Side-chain replacements in a minibinder against a Streptomyces DUF98 protein

The surface covered by our binder was the exposed edge of a beta sheet, together with the loops beside it, on a DUF98 domain-containing protein from Streptomyces. Everything said here about binding, structures and outcomes alike, came from computational prediction rather than measurement.

The target had this sequence: MTPAPAALPRPRRSPHSPLLPPETRLLLASDGSTTLLLESLLGLTMTVHVLSQEAVDADALPSGVREVLGLPDGGRAVRRLSELRAPDGRVVSRNLVAHPAADGPHLPDADDRTPLGLRLRALHFPQQHRSLLAHGLTHWDDAVNAPLCAFKEYVIRCADESRIYVRERFNPGLVPVSDTPGTGRPVPGKAN

The 84-residue minibinder started as: MADLLDRLINSPGPLMIMFEESPEGNDYFVVRKDDKSYLLRIDEEGEEKNLGVTDGLMTLEDAEAHAESEEDRRTVRRLYRRMR

Modelled complex:
């Protein structure tokens, strides 16, 4: 009996999970403008659509964000929820921005379609330093069985020492999370 | 089988997953679910090991404290390499 040697591929060896296609890995690894990278990747011009901007107690922020912002127990923050949208109305990213309420608003008005990075430049905060907190996979929305999507989580330290927390989630139909060419990982009935 | 990872992914509530593969072929995950973070290792046979749990965000220092081997430490350092 002469069994042939197995020719099966070895498990993937990558600095990032095999669940992330190259374009998604590049987007997550960048410390530059996410909006400009997305516009380049997708060939689209995007606009910001603010869904809400509210003062909240620090406990309403995602776990760990209070500490990252330097807020004491019972501290208050401004939380801004927004979307980047393509011209055809598709949601490209869902964004959460938070900063201490005592620092005042560094964010555009609800009607302002300027992405955050460009607004900070217009306010003469050109020397932002970004500290990446996490990147990888999260849920696209809060629905049960929501599809996974790519995300970045970081803190911007502005020239005046103020801190802004940012979490960006990317539409898995546009920023794929599967290594299958041309498609993201499908979740029946939920992937868009 | 990756039972804990699958349960964390499929349960309700906020989820964030970072991951890195070691040169030895093991997959490492830092999973934030709600207000806890988990360091998980899954070997080539699919066997899952929970290396540790941290309340809130798992920093590099937390992940290194949970590491059991030099491979674990090296891989978590790679996972956090751009996060300071």
């Amino acid at each position: 009996m002469t069994p042939a040697p197995a020719a099966l591929p070895r498990p993937r060896r990558s600095p990032h999970s095999p669940l992330l296609p190259p374009e998604t890995r590049l987007l997550l690894a960048s410390d530059g403008s996410t909006t400009l990278l997305l516009e380049s990747l997708l060939g689209l011009t995007m606009t910001v659509h603010v869904l809400s901007q509210e003062a909240v107690d620090a406990d309403a922020l995602p776990s760990g964000v209070r500490e990252v912002l330097g807020l004491p127990d019972g501290g208050r923050a401004v939380r801004r929820l927004s979307e980047l949208r393509a011209p055809d109305g598709r949601v490209v990213s869902r964004n959460l921005v938070a900063h201490p309420a005592a620092d005042g608003p560094h964010l555009p008005d609800a009607d302002d379609r300027t992405p955050l990075g460009l607004r900070l430049r217009a306010l003469h905060f050109p020397q932002q330093h970004r500290s990446l907190l996490a990147h990888g996979l999260t849920h696209w929305d809060d629905a049960v069985n929501a599809p996974l999507c790519a995300f970045k989580e970081y803190v911007i330290r502005c020239a005046d020492e103020s801190r802004i927390y940012v979490r960006e989630r990317f539409n898995p139909g546009l920023v794929p999370v599967s290594d299958t060419p041309g498609t993201g990982r499908p979740v029946p009935g939920k992937a868009n | 089988m990756a039972d804990l990872l699958d349960r964390l992914i499929n349960s309700p509530g906020p989820l964030m997953i970072m991951f890195e593969e070691s040169p030895e072929g093991n997959d490492y995950f830092v999973v934030r679910k709600d207000d806890k973070s988990y360091l998980l290792r899954i070997d080539e046979e699919g066997e899952e090991k929970n290396l540790g749990v941290t309340d809130g965000l798992m920093t590099l220092e937390d992940a290194e404290a949970h590491a059991e081997s030099e491979e674990d430490r090296r891989t978590v350092r790679r996972l956090y390499r751009r996060m300071r």

The binder's first strand lay along that edge, with L15 and I17 making backbone hydrogen bonds to target T138 and L137. Binder M16 rested on target F151 and E153, and binder F19 on target L20 and L137. Binder R32 and E44 formed salt bridges with target E153 and R13. A script chose the replacements, building each variant on the best design so far, which we call the template.

Variant 1. The binder with I9L and R78K was predicted to bind about as avidly as the template. In the first helix, I9 had touched target L148, whereas leucine found no lasting partner. Position 78, in the third helix, had none with either side chain. The binder shifted without apparent benefit, so we kept the starting design.

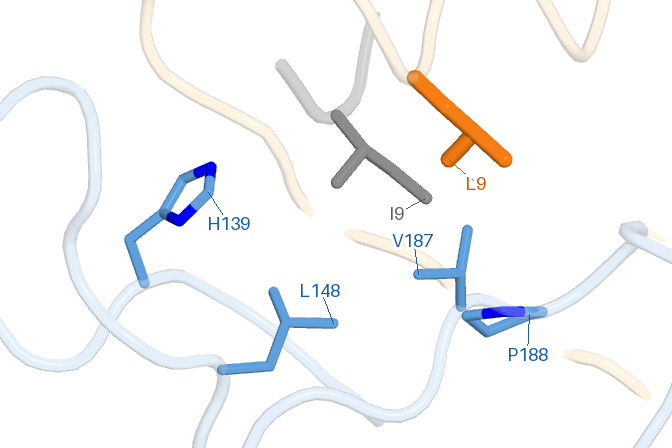
Binder I9L, with the old side chain in gray, the new one in orange, and target H139, L148, V187 and P188 in blue. The close-ups each come from a single predicted structure, whose polar contacts are dashed; the text goes by what most predictions agree on, which may be fewer bonds.

Variant 2. Relative to the template, E21M and E24V weakened the predicted association. On the first strand, E21 had leaned against target R12, while methionine only grazed target P18. Loop position 24 stayed out of steady contact. Removing two negative charges, one beside an arginine, may have made a poorer electrostatic match. Neither replacement was kept.

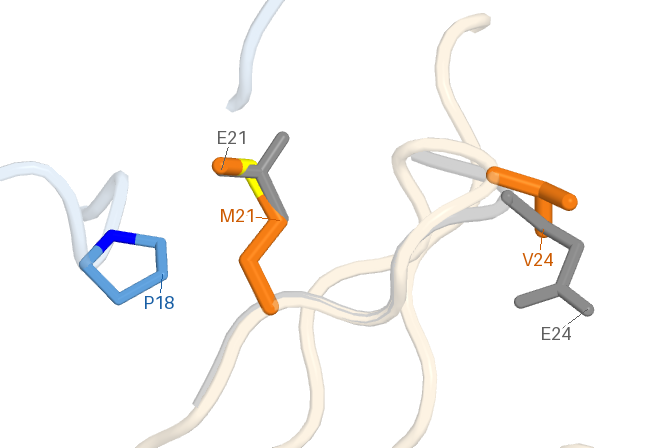
Binder E21M and E24V with target P18, the old binder laid onto the new pose.

Variant 3. With L15R, E21D and M83L, the modelled interaction was greatly weakened. Strand residues L15 and E21 had contacted target H139 and R12, and M83, in the binder's tail, had covered target L132 through A134. The variant could not be placed reliably, so no new contacts explained the loss. The template stood.

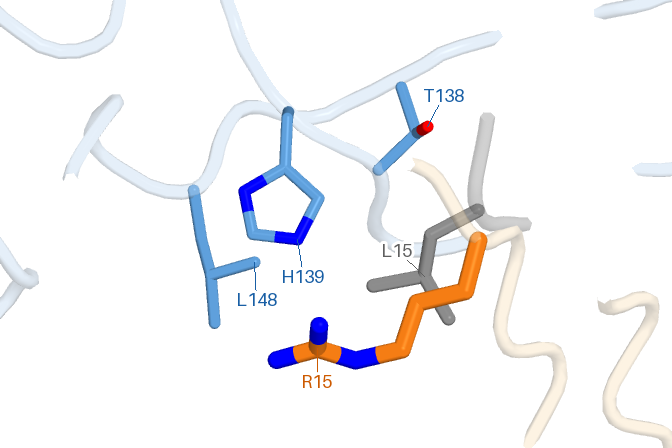
Binder L15R with target T138, H139 and L148.

Variant 4. For P14R and F19W, the prediction was improved binding over the template. Loop residue P14 had made no steady contact, but arginine formed a salt bridge with target D142, despite lying near the positive target R167. On the first strand, W19 retained phenylalanine's contacts with target L20 and L137, added S17, P18 and P188, and hydrogen-bonded to the P18 backbone. Tryptophan offers a broader ring and a hydrogen-bond donor, which plausibly suited this junction of loop and sheet. Either replacement could have driven the gain, and both entered the template.

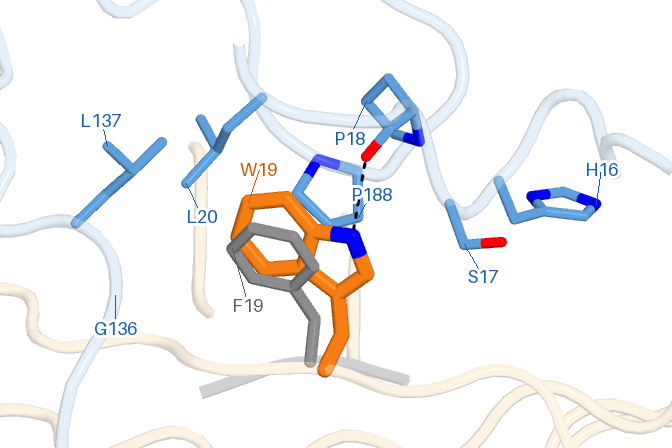
Binder F19W with target S17, P18, L20, L137 and P188.

Variant 5. L15W and R32W brought a steep decline from the template in predicted affinity. W15 preserved the backbone bond to target T138 and added packing against target L137 and L148. On the second strand, however, W32 gave up the salt bridge to target E153 and found nothing in return. That charge pair may have been worth more than the new packing. We dropped both.

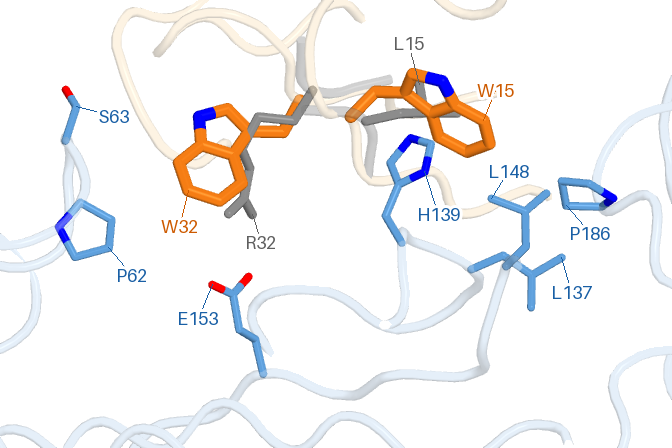
Binder L15W and R32W with target L137, H139, L148 and E153.

Variant 6. The binder bearing M16F and M83S was expected to stick better than the template. On the first strand, F16 kept methionine's contacts with target T138 and F151 and also reached R167. In the tail, S83 let go of target L132. An aromatic ring can lie favorably against both phenylalanine and arginine, making F16 a plausible contributor, though it was not tested alone. Both replacements were carried forward.

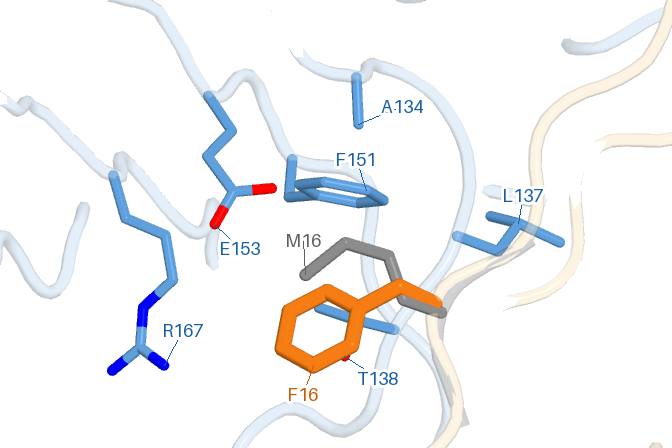
Binder M16F with target T138, F151, E153 and R167.

Variant 7. With M18S, F29H and E44I, the binder was predicted to bind more avidly than the template. On the first strand, S18 traded packing on target A134 and H135 for a hydrogen bond to the H135 backbone. On the second, H29 traded packing on target H16 and P188 for a bond to the H16 backbone. Loop residue E44 had by now lost its partner, and isoleucine merely brushed target R12. As the binder shifted, its L5, D6 and I9 gathered around target H16. Polar side chains may have suited the exposed backbone better than greasy ones, but the credit could not be divided. All three joined the template.

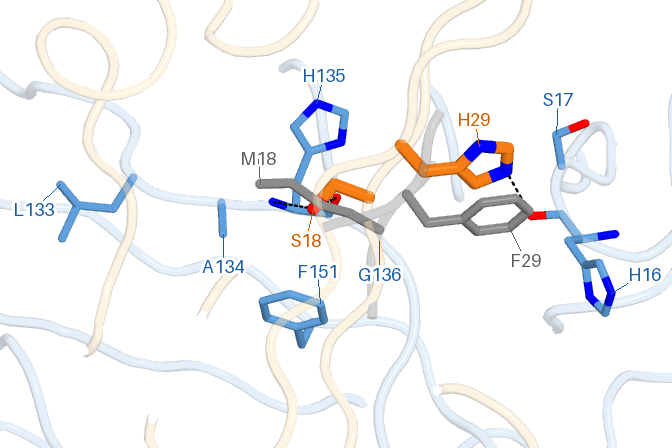
Binder M18S and F29H with target H16, A134 and H135.

Variant 8. I9S, I17M and E24F sharply weakened the computed association relative to the template. Helix residue I9 had engaged target H16 and G189, strand residue I17 had paired with target L137, and loop residue E24 had been free. No dependable arrangement emerged. Losing isoleucine's bulk at 9 or its preference for strands at 17 might have been responsible. We discarded the variant.

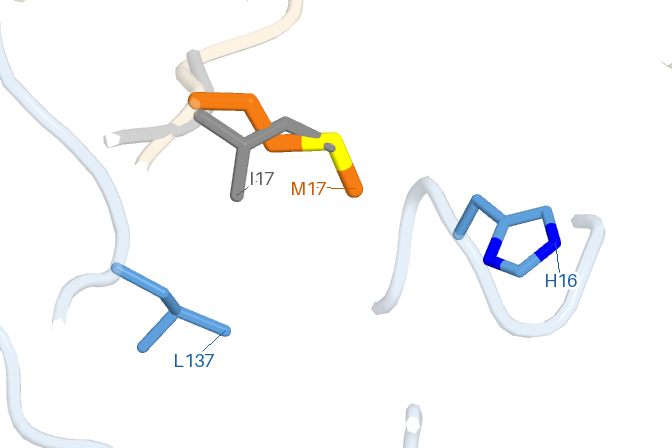
Binder I17M with target H16 and L137, the variant laid onto the template's pose.

Variant 9. In the G13V, L15T and F16G variant, the predicted interaction was far weaker. Loop residue G13 had skimmed target H139 and G189, while strand residues L15 and F16 had both engaged target T138. Glycine at 16 removed the ring and probably loosened the strand, although the complex was too uncertain to show this. The template was unchanged.

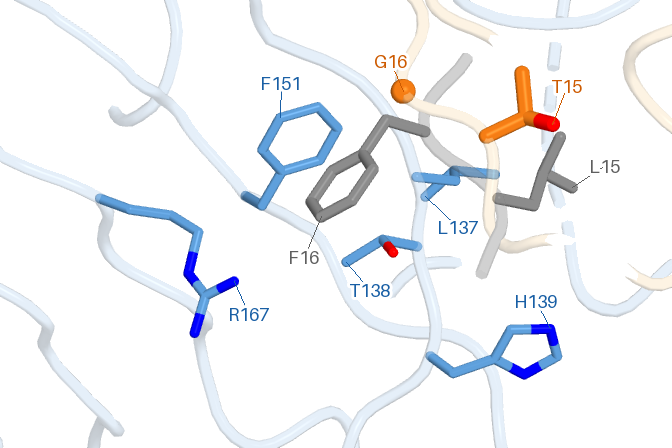
Binder F16G and L15T with target T138, H139, F151 and R167.

Variant 10. For W19L and L57F, the computed verdict was much weaker binding than the template's, with no trustworthy placement. W19 had spanned target P18, L20 and L137, and loop residue L57 had bonded backbone to backbone with target S63 while resting on G64 and V65. Leucine may have been too small at 19, or phenylalanine too bulky at 57. Neither was retained.

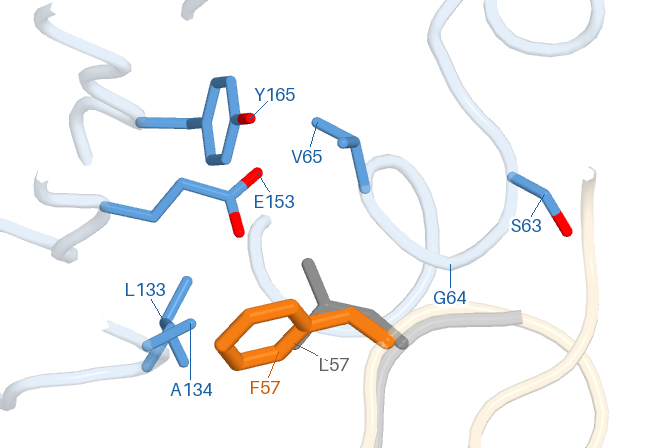
Binder L57F with target S63, G64 and V65, the variant laid onto the template's pose.

Variant 11. With I9L, D27E and L79R, predicted affinity fell far below the template's. L9 lost isoleucine's contacts with target H16 and G189, and R79, in the third helix, lost a backbone bond to target H135. Second-strand position 27 remained marginal, near target S14. The shifted binder also broke its R14 salt bridge. I9L had been tolerated in variant 1, so either its new surroundings or its companions probably mattered. We kept the template.

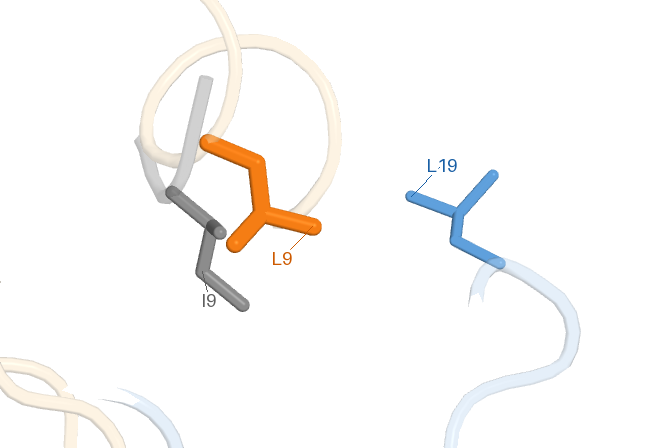
Binder I9L with target L19, the old binder laid onto the new pose.

Variant 12. The binder bearing F16D, I17L and H29V was expected to stick far worse than the template, and its position could not be resolved. Aspartate put a short, charged group where the ring had met target F151, leucine altered the strand residue paired with target L137, and valine's side chain could not hydrogen-bond to target H16. Any of these could have hurt, and none was kept.

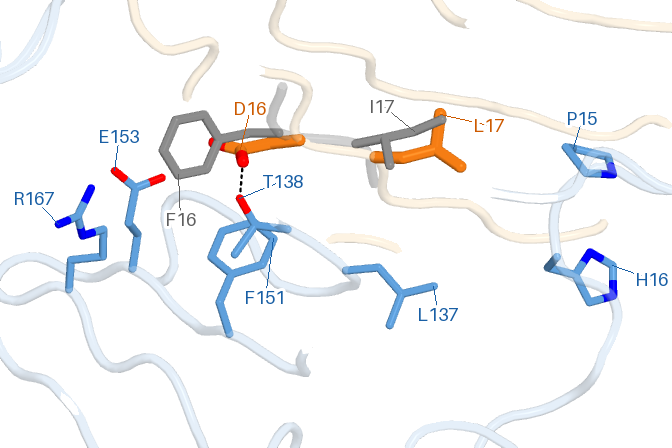
Binder F16D and I17L with target L137, T138, F151 and R167.

Variant 13. Carrying I9L, F16W and D34S, the binder was predicted to bind far less avidly than the template. Loop residue D34 had lacked a steady partner, so suspicion fell on the other two positions. Tryptophan may have overfilled the site at target T138, F151 and R167, or leucine may have disturbed packing on target H16. Without a reliable complex we could not tell, and the template stayed.

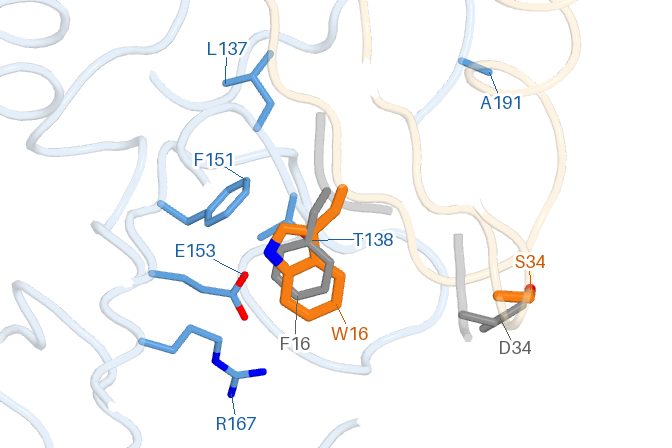
Binder F16W and D34S with target T138, F151, R167 and A191.

Variant 14. Relative to the template, N10F and S18M greatly weakened the modelled association. In the first helix, N10 had hardly reached target V187 and G189, whereas phenylalanine settled against target H16, and binder H29 lost its bond to that residue. M18 recovered its old packing on target A134 and H135 at the expense of serine's hydrogen bond. Added hydrophobic contact apparently did not repay the two lost bonds, and both replacements were dropped.

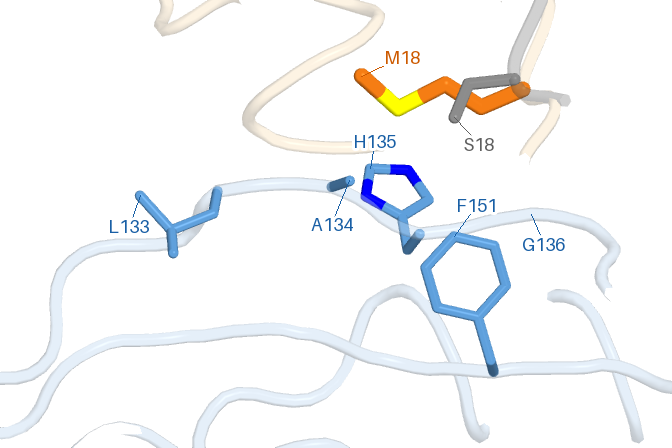
Binder S18M with target A134, H135 and G136.

Variant 15. In the R14Y and R32Y variant, the predicted interaction was severely weakened, leaving no credible binding arrangement. These arginines, in a loop and on the second strand, had formed salt bridges with target D142 and E153. Neutral tyrosine could replace neither charge, which offered a likely explanation without telling us which bridge mattered more. Both arginines stayed in the template.

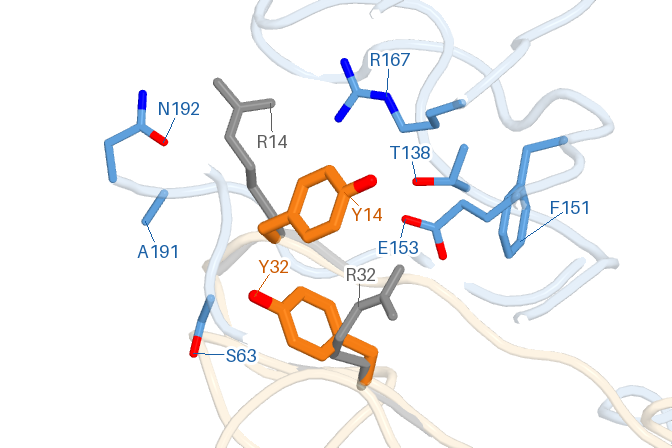
Binder R14Y and R32Y with target F151, E153 and R167, the variant laid onto the template's pose.

Variant 16. For P12N and D27Y, the prediction was much poorer binding than the template's. Loop residue P12 had rested on target A191, a contact asparagine lost. On the second strand, Y27 lay against target P15 and P18, where aspartate had only skirted S14 and S17. The binder moved, its D6 and I9 leaving target H16 and its F16 leaving target R167, so local gains may have been outweighed elsewhere. We set the variant aside.

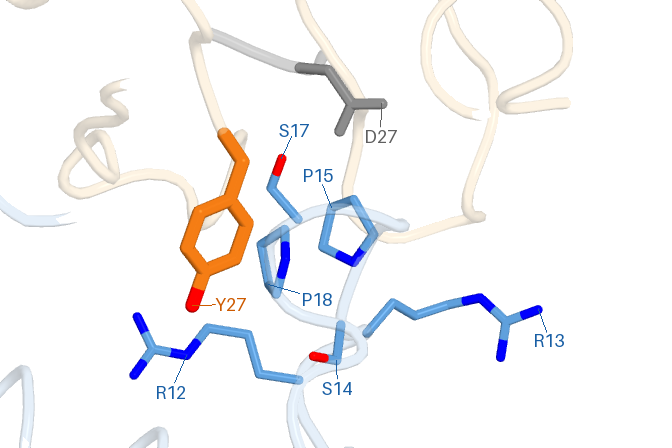
Binder D27Y with target S14, P15, S17 and P18.

Variant 17. P12Q, R14Y and W19I produced a large drop from the template in computed affinity. In the loop, Q12 exchanged target A191 for a glancing touch on V144, and Y14 lost the bridge to target D142. Of tryptophan's partners, I19 retained only target L137, probably because it lacked both the broad ring and the hydrogen-bond donor. The three effects could not be separated, and the template held.

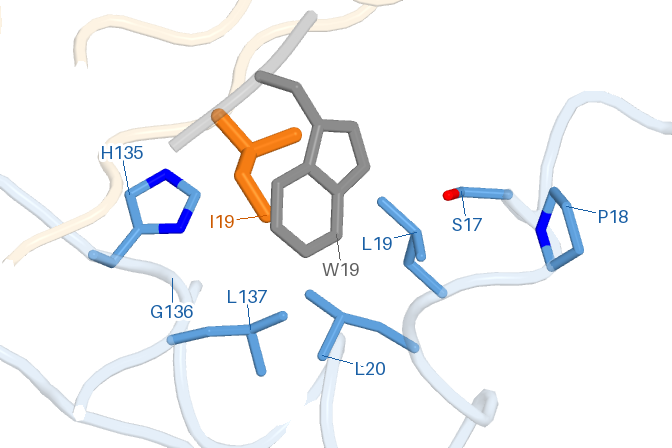
Binder W19I with target S17, P18, L20, G136 and L137.

Variant 18. The binder bearing F16E and L57N was expected to stick far worse than the template. E16 looked well accommodated, touching target F151, hydrogen-bonding to T138 and forming a salt bridge with R167. Loop residue N57, however, lost leucine's hold on target S63, G64 and V65, and binder D6 and I9 left target H16. Those losses, or the cost of partly burying a charge, may have outweighed the new bonds. Neither replacement was adopted.

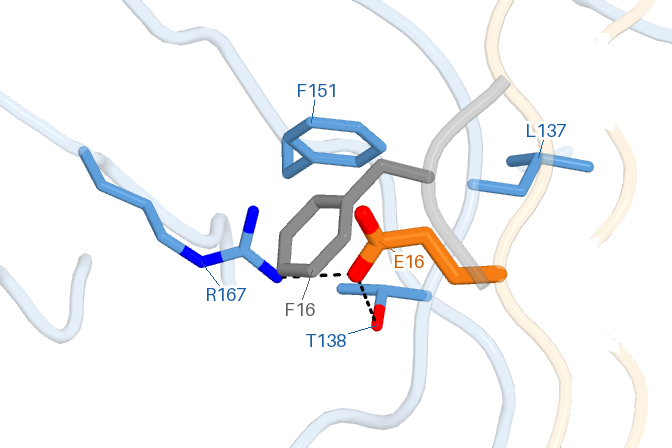
Binder F16E with target L137, T138, F151 and R167.

The best design overall was variant 7, carrying P14R, M16F, M18S, F19W, F29H, E44I and M83S. It was predicted to bind far better than the start, with a confidently modelled interface.

Its sequence was: MADLLDRLINSPGRLFISWEESPEGNDYHVVRKDDKSYLLRIDIEGEEKNLGVTDGLMTLEDAEAHAESEEDRRTVRRLYRRSR

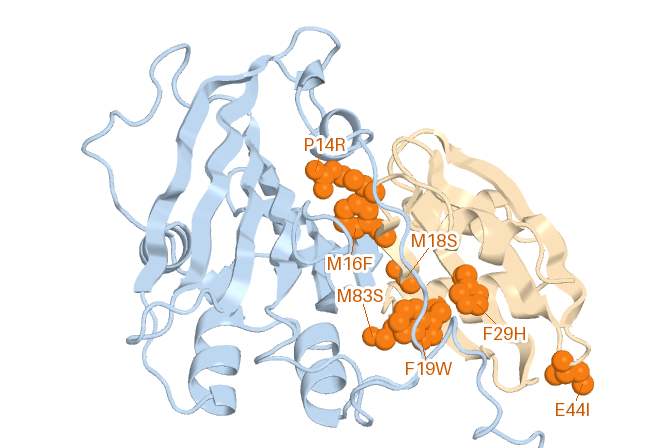
The whole final complex, with the target in pale blue, the binder in pale orange, and side chains that differ from the start as orange spheres.

What, then, did this target want? The predictions favored a binder strand paired with the sheet edge, with L15 and I17 bonded to target T138 and L137. Along that strand they favored phenylalanine at 16 against target F151 and R167, a small polar serine at 18 for the target H135 backbone, and tryptophan at 19 reaching the loop around target P18. Around it they favored arginines at 14 and 32 opposite target D142 and E153, isoleucine at 9 and a hydrogen-bonding histidine at 29 beside target H16, and leucine at 57 against target G64 and V65.

The predictions disfavored variants that removed those arginines, put an aliphatic residue at 19, or placed glycine, an acid or tryptophan at 16. Because replacements always came in groups, each preference remained an inference. Broadly, the predictions favored matching each side chain to its own patch of the target, and added bulk did not rescue variants that gave up key salt bridges or hydrogen bonds.